Q: Which surface of the target does this binder cover? The target is a bacterial MmcQ/YjbR family DNA-binding protein, and the binder is a nanobody.

Target: MAKAKRHTPRKTKAKRGVNYARVQEIARELPGVEDSTSYGTPALKVRGTLLARLKEDGETLVLKTTFTDRELLLGAAPDVFYLTDHYLKYPWILVRLPQIDESFLRELMAEAWQLSAPASLVKEREKG

Starting nanobody: QVQLVESGGGLVQAGDSLRLSCAASGLNFENTVMGWFRQAPGREREFVASIGWGGNTYYGTDSVKGRFAISRDNAKNTMYLQMNSLKPEDTAVYYCAARDLDRSSRKIIYWGQGTQVTVSS

Predicted starting complex, target first:
């Protein structure tokens, strides 16, 4: 039997959503993350490296990922995830914050952090 | 333990069709996104298509668009890739991939061992 209850994404959604303030709260749990700006909107960086930024609409998070995971996620939940031509060649995915489940966002944020953080910081966290 | 087993590859002529299968076990299929990737010798692995549990699909380059169709049979825990109008440039090892969304703070992508598709001119 699976080790945990099933998570989203699902076809039909009950009430969901995360606002950017909640994104910031989640990010503060990750070592070395600081609030910043990028392209004139709020952003999150770890030791100067961008891991996420808020789009001008206030509802879309541009989040660091891998190309492999992005292509899988776009198939999994197009109501939550999308991509524009601007990002096609860069390892980012666009997340509709009103549509995403918080526990899934938390997982994706930790992954973005691991991709963006210096190797020494990643190793330090793994030690505990 | 997770196992992904591809089948259906082979040697065909340009213009032929093939159907690849990927049988999955050890996953909670209701929380699993699956996809096909391919790798030709000396080239980087290339995304082909992905499919969510509910049947939503996403396709890679224009070169496969309209010729390839991804599908899944959730009752059989099996994903398929129908490849029509095959061209020599489709020659590659085709890999099944799955992302198990039940893992907490660590992403795991599972890979099959691949099935060879060879398209002769």
């Amino acid at each position: 039997m699976a080790k945990a209850k099933r998570h989203t994404p699902r076809k039909t959604k009950a009430k969901r959503g995360v606002n950017y303030a909640r994104v910031q709260e989640i990010a503060r749990e990750l070592p070395g993350v600081e609030d910043s700006t990028s392209y004139g909107t709020p952003a999150l960086k770890v030791r100067g490296t961008l891991l996420a930024r808020l789009k001008e609409d206030g509802e879309t998070l541009v989040l660091k990922t891998t190309f492999t995971d992005r292509e899988l996620l776009l198939g999994a939940a197009p109501d939550v995830f999308y991509l524009t031509d601007h990002y096609l060649k860069y390892p980012w995915i666009l997340v509709r914050l009103p549509q995403i489940d918080e526990s899934f966002l938390r997982e994706l944020m930790a992954e973005a952090w691991q991709l963006s953080a210096p190797a020494s910081l990643v190793k330090e966290r793994e030690k505990g | 333990q997770v196992q992904l087993v591809e089948s259906g590859g082979g040697l065909v002529q340009a213009g032929d069709s093939l159907r690849l299968s990927c049988a999955a076990s050890g996953l909670n299929f209701e929380n699993t996104v699956m996809g096909w990737f391919r790798q030709a010798p000396g080239r980087e692995r290339e995304f082909v298509a992905s499919i969510g549990w509910g049947g939503n699909t996403y396709y890679g380059t224009d070169s496969v668009k309209g010729r390839f169709a991804i599908s899944r049979d959730n009752a059989k825990n099996t994903m398929y890739l129908q490849m029509n109008s095959l061209k020599p440039e489709d020659t590659a090892v085709y890999y099944c991939a799955a992302r198990d969304l039940d893992r907490s703070s660590r992403k795991i992508i599972y890979w099959g061992q691949g099935t060879q598709v060879t398209v002769s001119s």

A: A mostly helical patch, from Thr68 to loop residue Pro78 and from Phe104 to Glu111. All three nanobody CDR loops and some framework residues touch it. Numbering is sequential along each chain, not by an antibody scheme. Every structure and effect described here is computed, not measured.

Q: With the starting nanobody as the baseline, would you expect Y58T to destabilise the complex?

A: Yes, it is likely destabilised severely. Tyr58 in CDR2 rests against target Glu71 and Leu74, and the mutant has no reliable predicted placement. Threonine is probably too short to replace the ring.

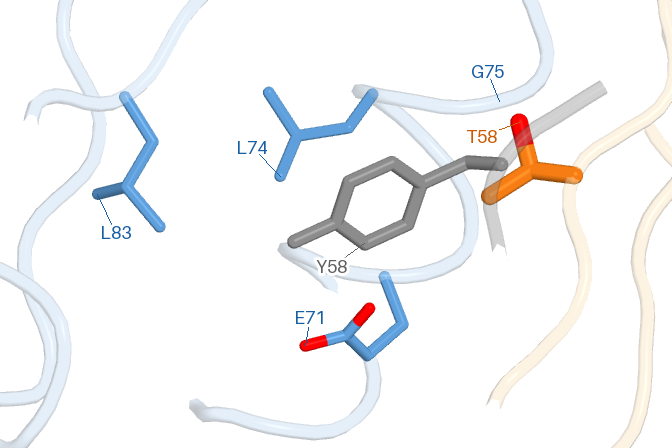
Y58T, with the old side chain gray, the new one orange, and target residues including Glu71 and Leu74 blue. Here and below, any dashes link polar atoms that lie close in one sampled model; a bond that most other predictions lack is treated as absent in the text.

Q: Up, down, or flat: binding after L101F?

A: Flat, by prediction. Leu101 in CDR3 touches target Phe104. Phenylalanine also reaches target Leu72 and Leu73, but binder Arg99 stops packing against target Asp69, perhaps offsetting the gain. Leucine stays.

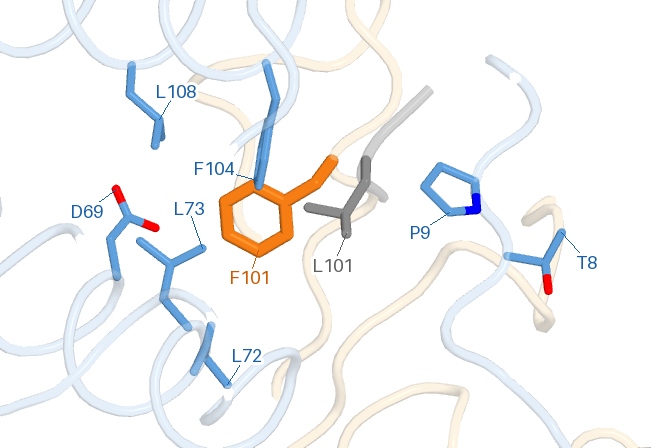
L101F beside target Leu72, Leu73 and Phe104.

Q: Tell me plainly whether Y58M helps or harms binding.

A: It is predicted to harm it greatly. The tyrosine that meets target Glu71 and Leu74 is gone, and the nanobody cannot be placed with confidence. A flexible hydrophobic chain seems a poor substitute for a flat ring.

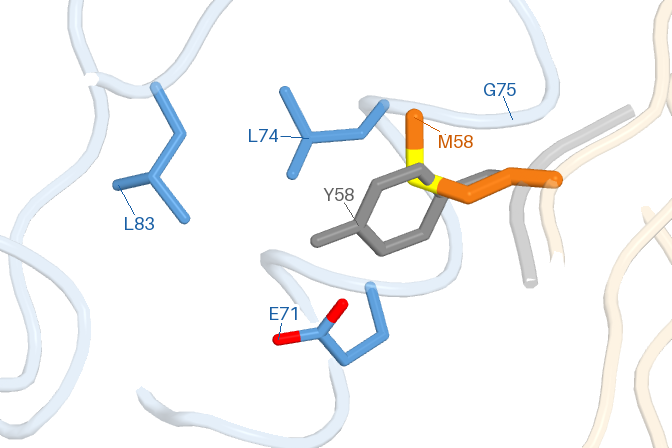
Y58M near target Glu71, Leu74, Gly75 and Leu83.

Q: Would S50I disrupt binding?

A: Yes, predicted binding is badly disrupted. Ser50 in CDR2 hydrogen-bonds to the target's Glu71 backbone and touches its Leu72. Isoleucine lacks the hydroxyl and may crowd the helix, though no dependable arrangement emerges to show this.

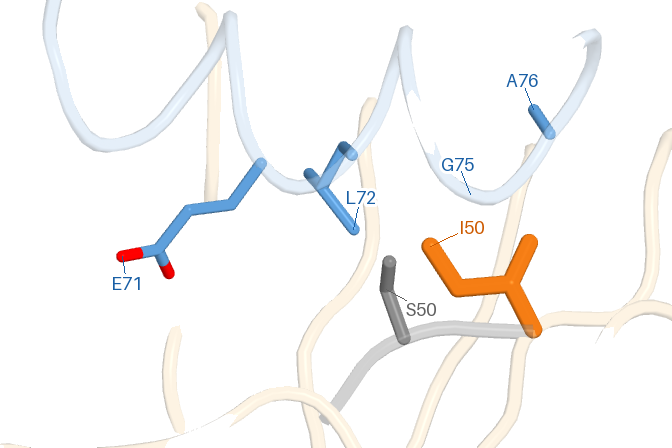
S50I facing target Glu71, Leu72 and Gly75.

Q: If N31G goes into the binder, is the complex more or less stable?

A: About equally stable, as modelled. Neither residue at this CDR1 position keeps a steady hold on the target. The nanobody shifts, its Phe37 gaining contact with target Leu72 while its Lys107 loses target Glu111. The baseline stands.

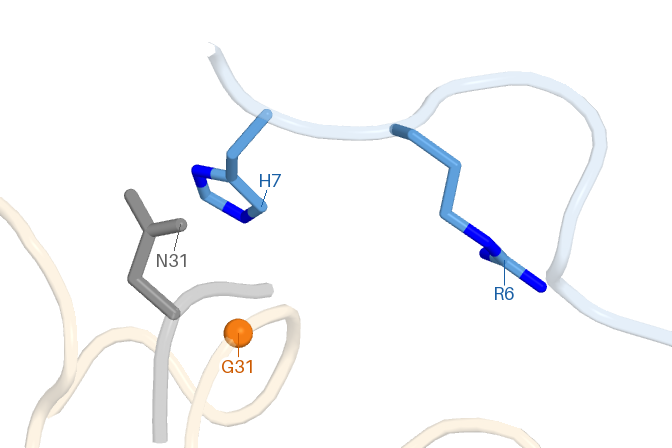
N31G with target Arg6 and His7.

Q: What does R103P do to affinity?

A: It raises predicted affinity, and this mutant becomes the baseline. Arg103 in CDR3 only grazes target Glu107, whereas proline settles against the target's Ser103. Proline also restricts the backbone, which may steady the loop.

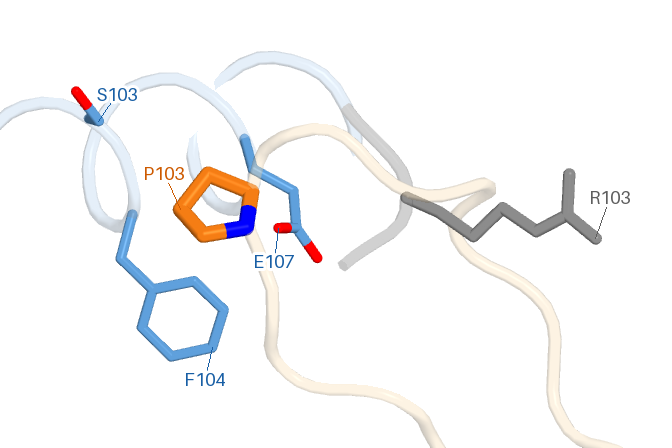
R103P near target Ser103, Phe104 and Glu107, with the old binder overlaid on the new pose.

Q: Would you expect V33A to destabilise the complex?

A: No, it is likely stabilised, so V33A joins the baseline. Val33 in CDR1 touches target Leu72 and Ala76. Alanine keeps only Leu72, but binder Arg99 gains packing against target Leu72 and Phe104. Trimming one side chain may let another fit better.

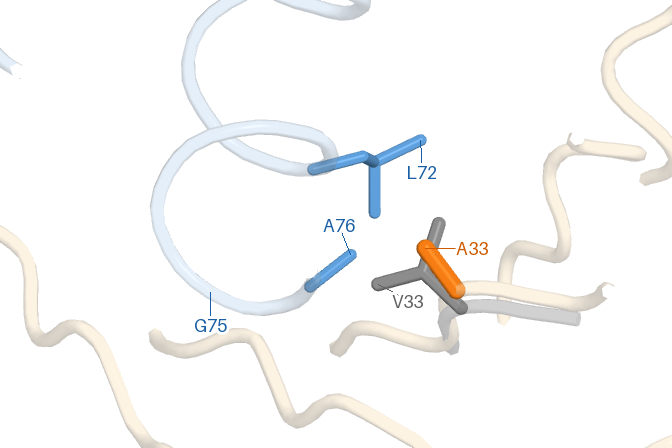
V33A beside target Leu72, Gly75 and Ala76.

Q: Is binding up, down, or flat after I109L?

A: Predicted binding is flat. Ile109 in CDR3 contacts target Thr68 and Leu72, while leucine retains just Thr68. This similarly sized hydrophobic residue seems tolerated, but it is not carried forward.

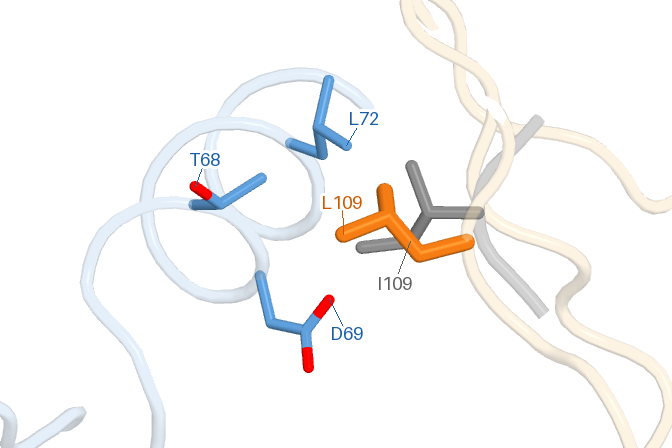
I109L with target Thr68, Asp69 and Leu72.

Q: Does R99H help or harm binding?

A: It harms computed binding greatly. In the baseline, Arg99 of CDR3 forms salt bridges with target Asp69 and Glu107 and lies against Leu72 and Phe104. Histidine touches target Leu72 and Leu73 without those bridges. The nanobody shifts, and its Pro103 leaves target Ser103 and Phe104, although its Leu101 gains Phe104. Being shorter and mostly neutral, histidine probably cannot span the acidic residues.

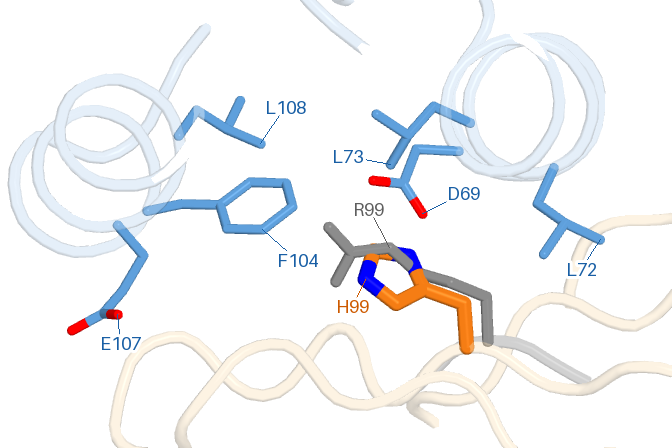
R99H among target Asp69, Leu72, Leu73, Phe104 and Glu107.

Q: Would Y58N disrupt binding?

A: Yes, binding is predicted to weaken. Asparagine hydrogen-bonds to the backbone and side chain of target Glu71, but gives up tyrosine's packing on Glu71 and Leu74. Polar bonds apparently do not repay the loss of the ring, so tyrosine stays.

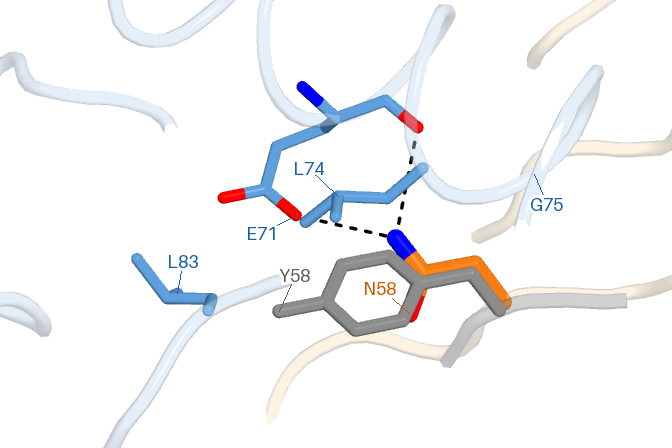
Y58N beside target Glu71 and Leu74.

Q: With N56S, would the complex be more or less stable?

A: More stable, by prediction, and the mutation enters the baseline. Serine keeps this CDR2 position's contact with target Pro78 and adds a hydrogen bond to the target's Gly75 backbone, as does binder Ser50. The shorter side chain may let the loop sit more snugly at the helix end.

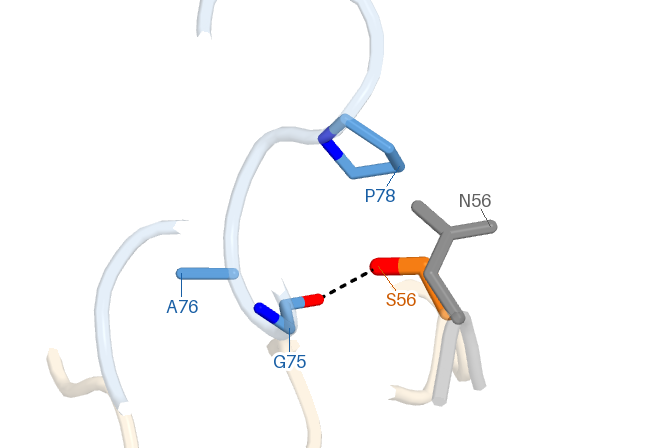
N56S next to target Gly75, Ala76 and Pro78.

Q: What happens to affinity with N31S?

A: Expected affinity hardly changes. Neither asparagine nor serine makes lasting contact with the target from here, which probably explains the indifference. The baseline keeps Asn31.

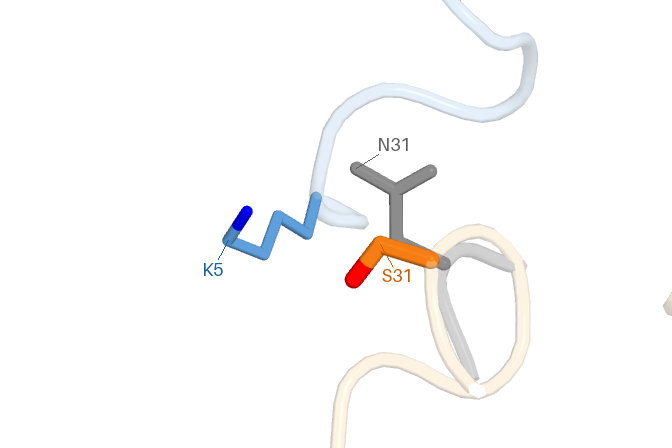
N31S near target Lys5, with the old binder overlaid on the new pose.

Q: Would you expect S56F to destabilise the complex?

A: Yes, likely by a large margin. Phenylalanine touches target Gly75 and Pro78, but its side chain cannot make serine's hydrogen bond. The nanobody moves, its Ser50 also loses the bond to Gly75, and its Lys107 parts from target Glu107. The ring is probably too bulky, and serine stays.

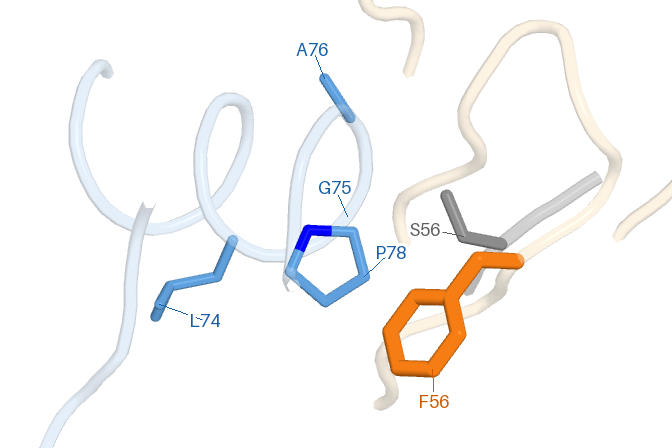
S56F with target Leu74, Gly75, Ala76 and Pro78.

Q: After S50G, does binding go up, go down, or stay flat?

A: Sharply down, as predicted. Binder Ser50 hydrogen-bonds to the backbone of target Glu71 and Gly75 and touches Leu72, while glycine makes no persistent contact. Binder Tyr58 also loses target Glu71, and binder Lys107 loses target Glu107. Together with S50I, this suggests the site needs both small size and a hydroxyl.

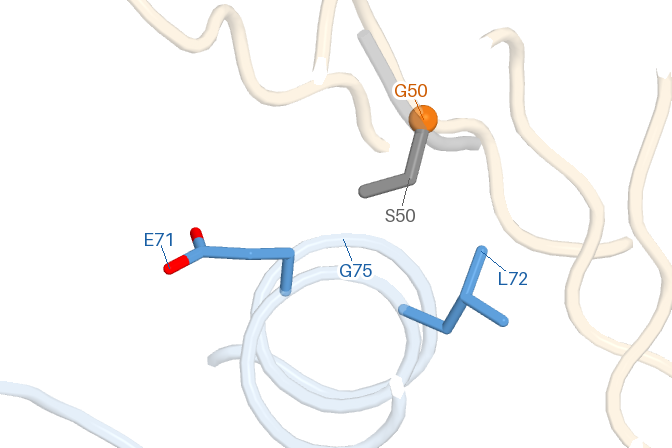
S50G facing target Glu71, Leu72 and Gly75.

Q: Plainly, does T57K help or harm binding?

A: Neither, really, in the prediction. Threonine and lysine alike only brush target Gly75 from CDR2, so the added charge appears to find no partner. Threonine stays.

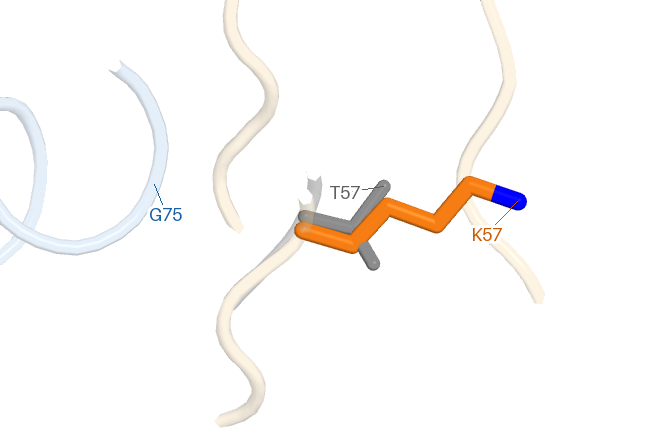
T57K beside target Gly75.

Q: Which design comes out best overall?

A: R103P/V33A/N56S. Its interface is modelled with confidence, and its predicted binding is far better than the starting nanobody's.

Final nanobody: QVQLVESGGGLVQAGDSLRLSCAASGLNFENTAMGWFRQAPGREREFVASIGWGGSTYYGTDSVKGRFAISRDNAKNTMYLQMNSLKPEDTAVYYCAARDLDPSSRKIIYWGQGTQVTVSS

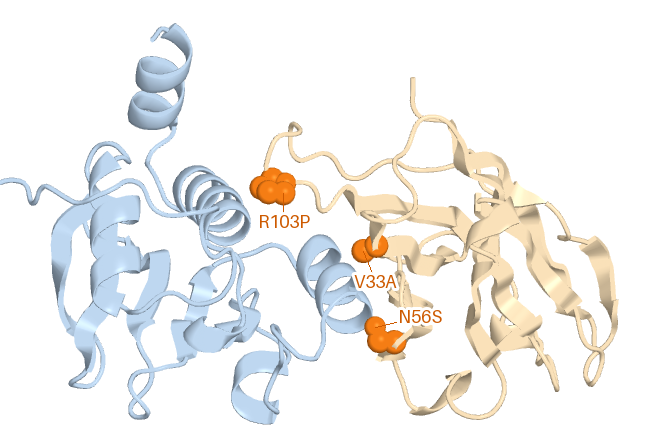
The whole final complex, with the target pale blue, the binder pale orange and the R103P/V33A/N56S side chains as orange spheres.

Q: What does this target want from a binder?

A: The predictions favor a long, positive arginine at binder position 99, bridging target Asp69 and Glu107, and a tyrosine ring at 58 against target Glu71 and Leu74. They favor small hydrogen-bonding serines at 50 and 56, facing the target backbone around Gly75. Alanine suits 33, beside target Leu72, and proline suits 103, against target Ser103 and Phe104.

The binder's Gly52 backbone also bonds to target Gly75, and framework Phe37, Phe47 and Trp111 cover target Thr68 and Glu71, though no mutant tests them. The mutations at binder positions 31, 57, 101 and 109 make little difference. The predictions argue against bulk at 50 or 56, removing the hydroxyl at 50, giving up the ring at 58, and losing the charge and reach of Arg99.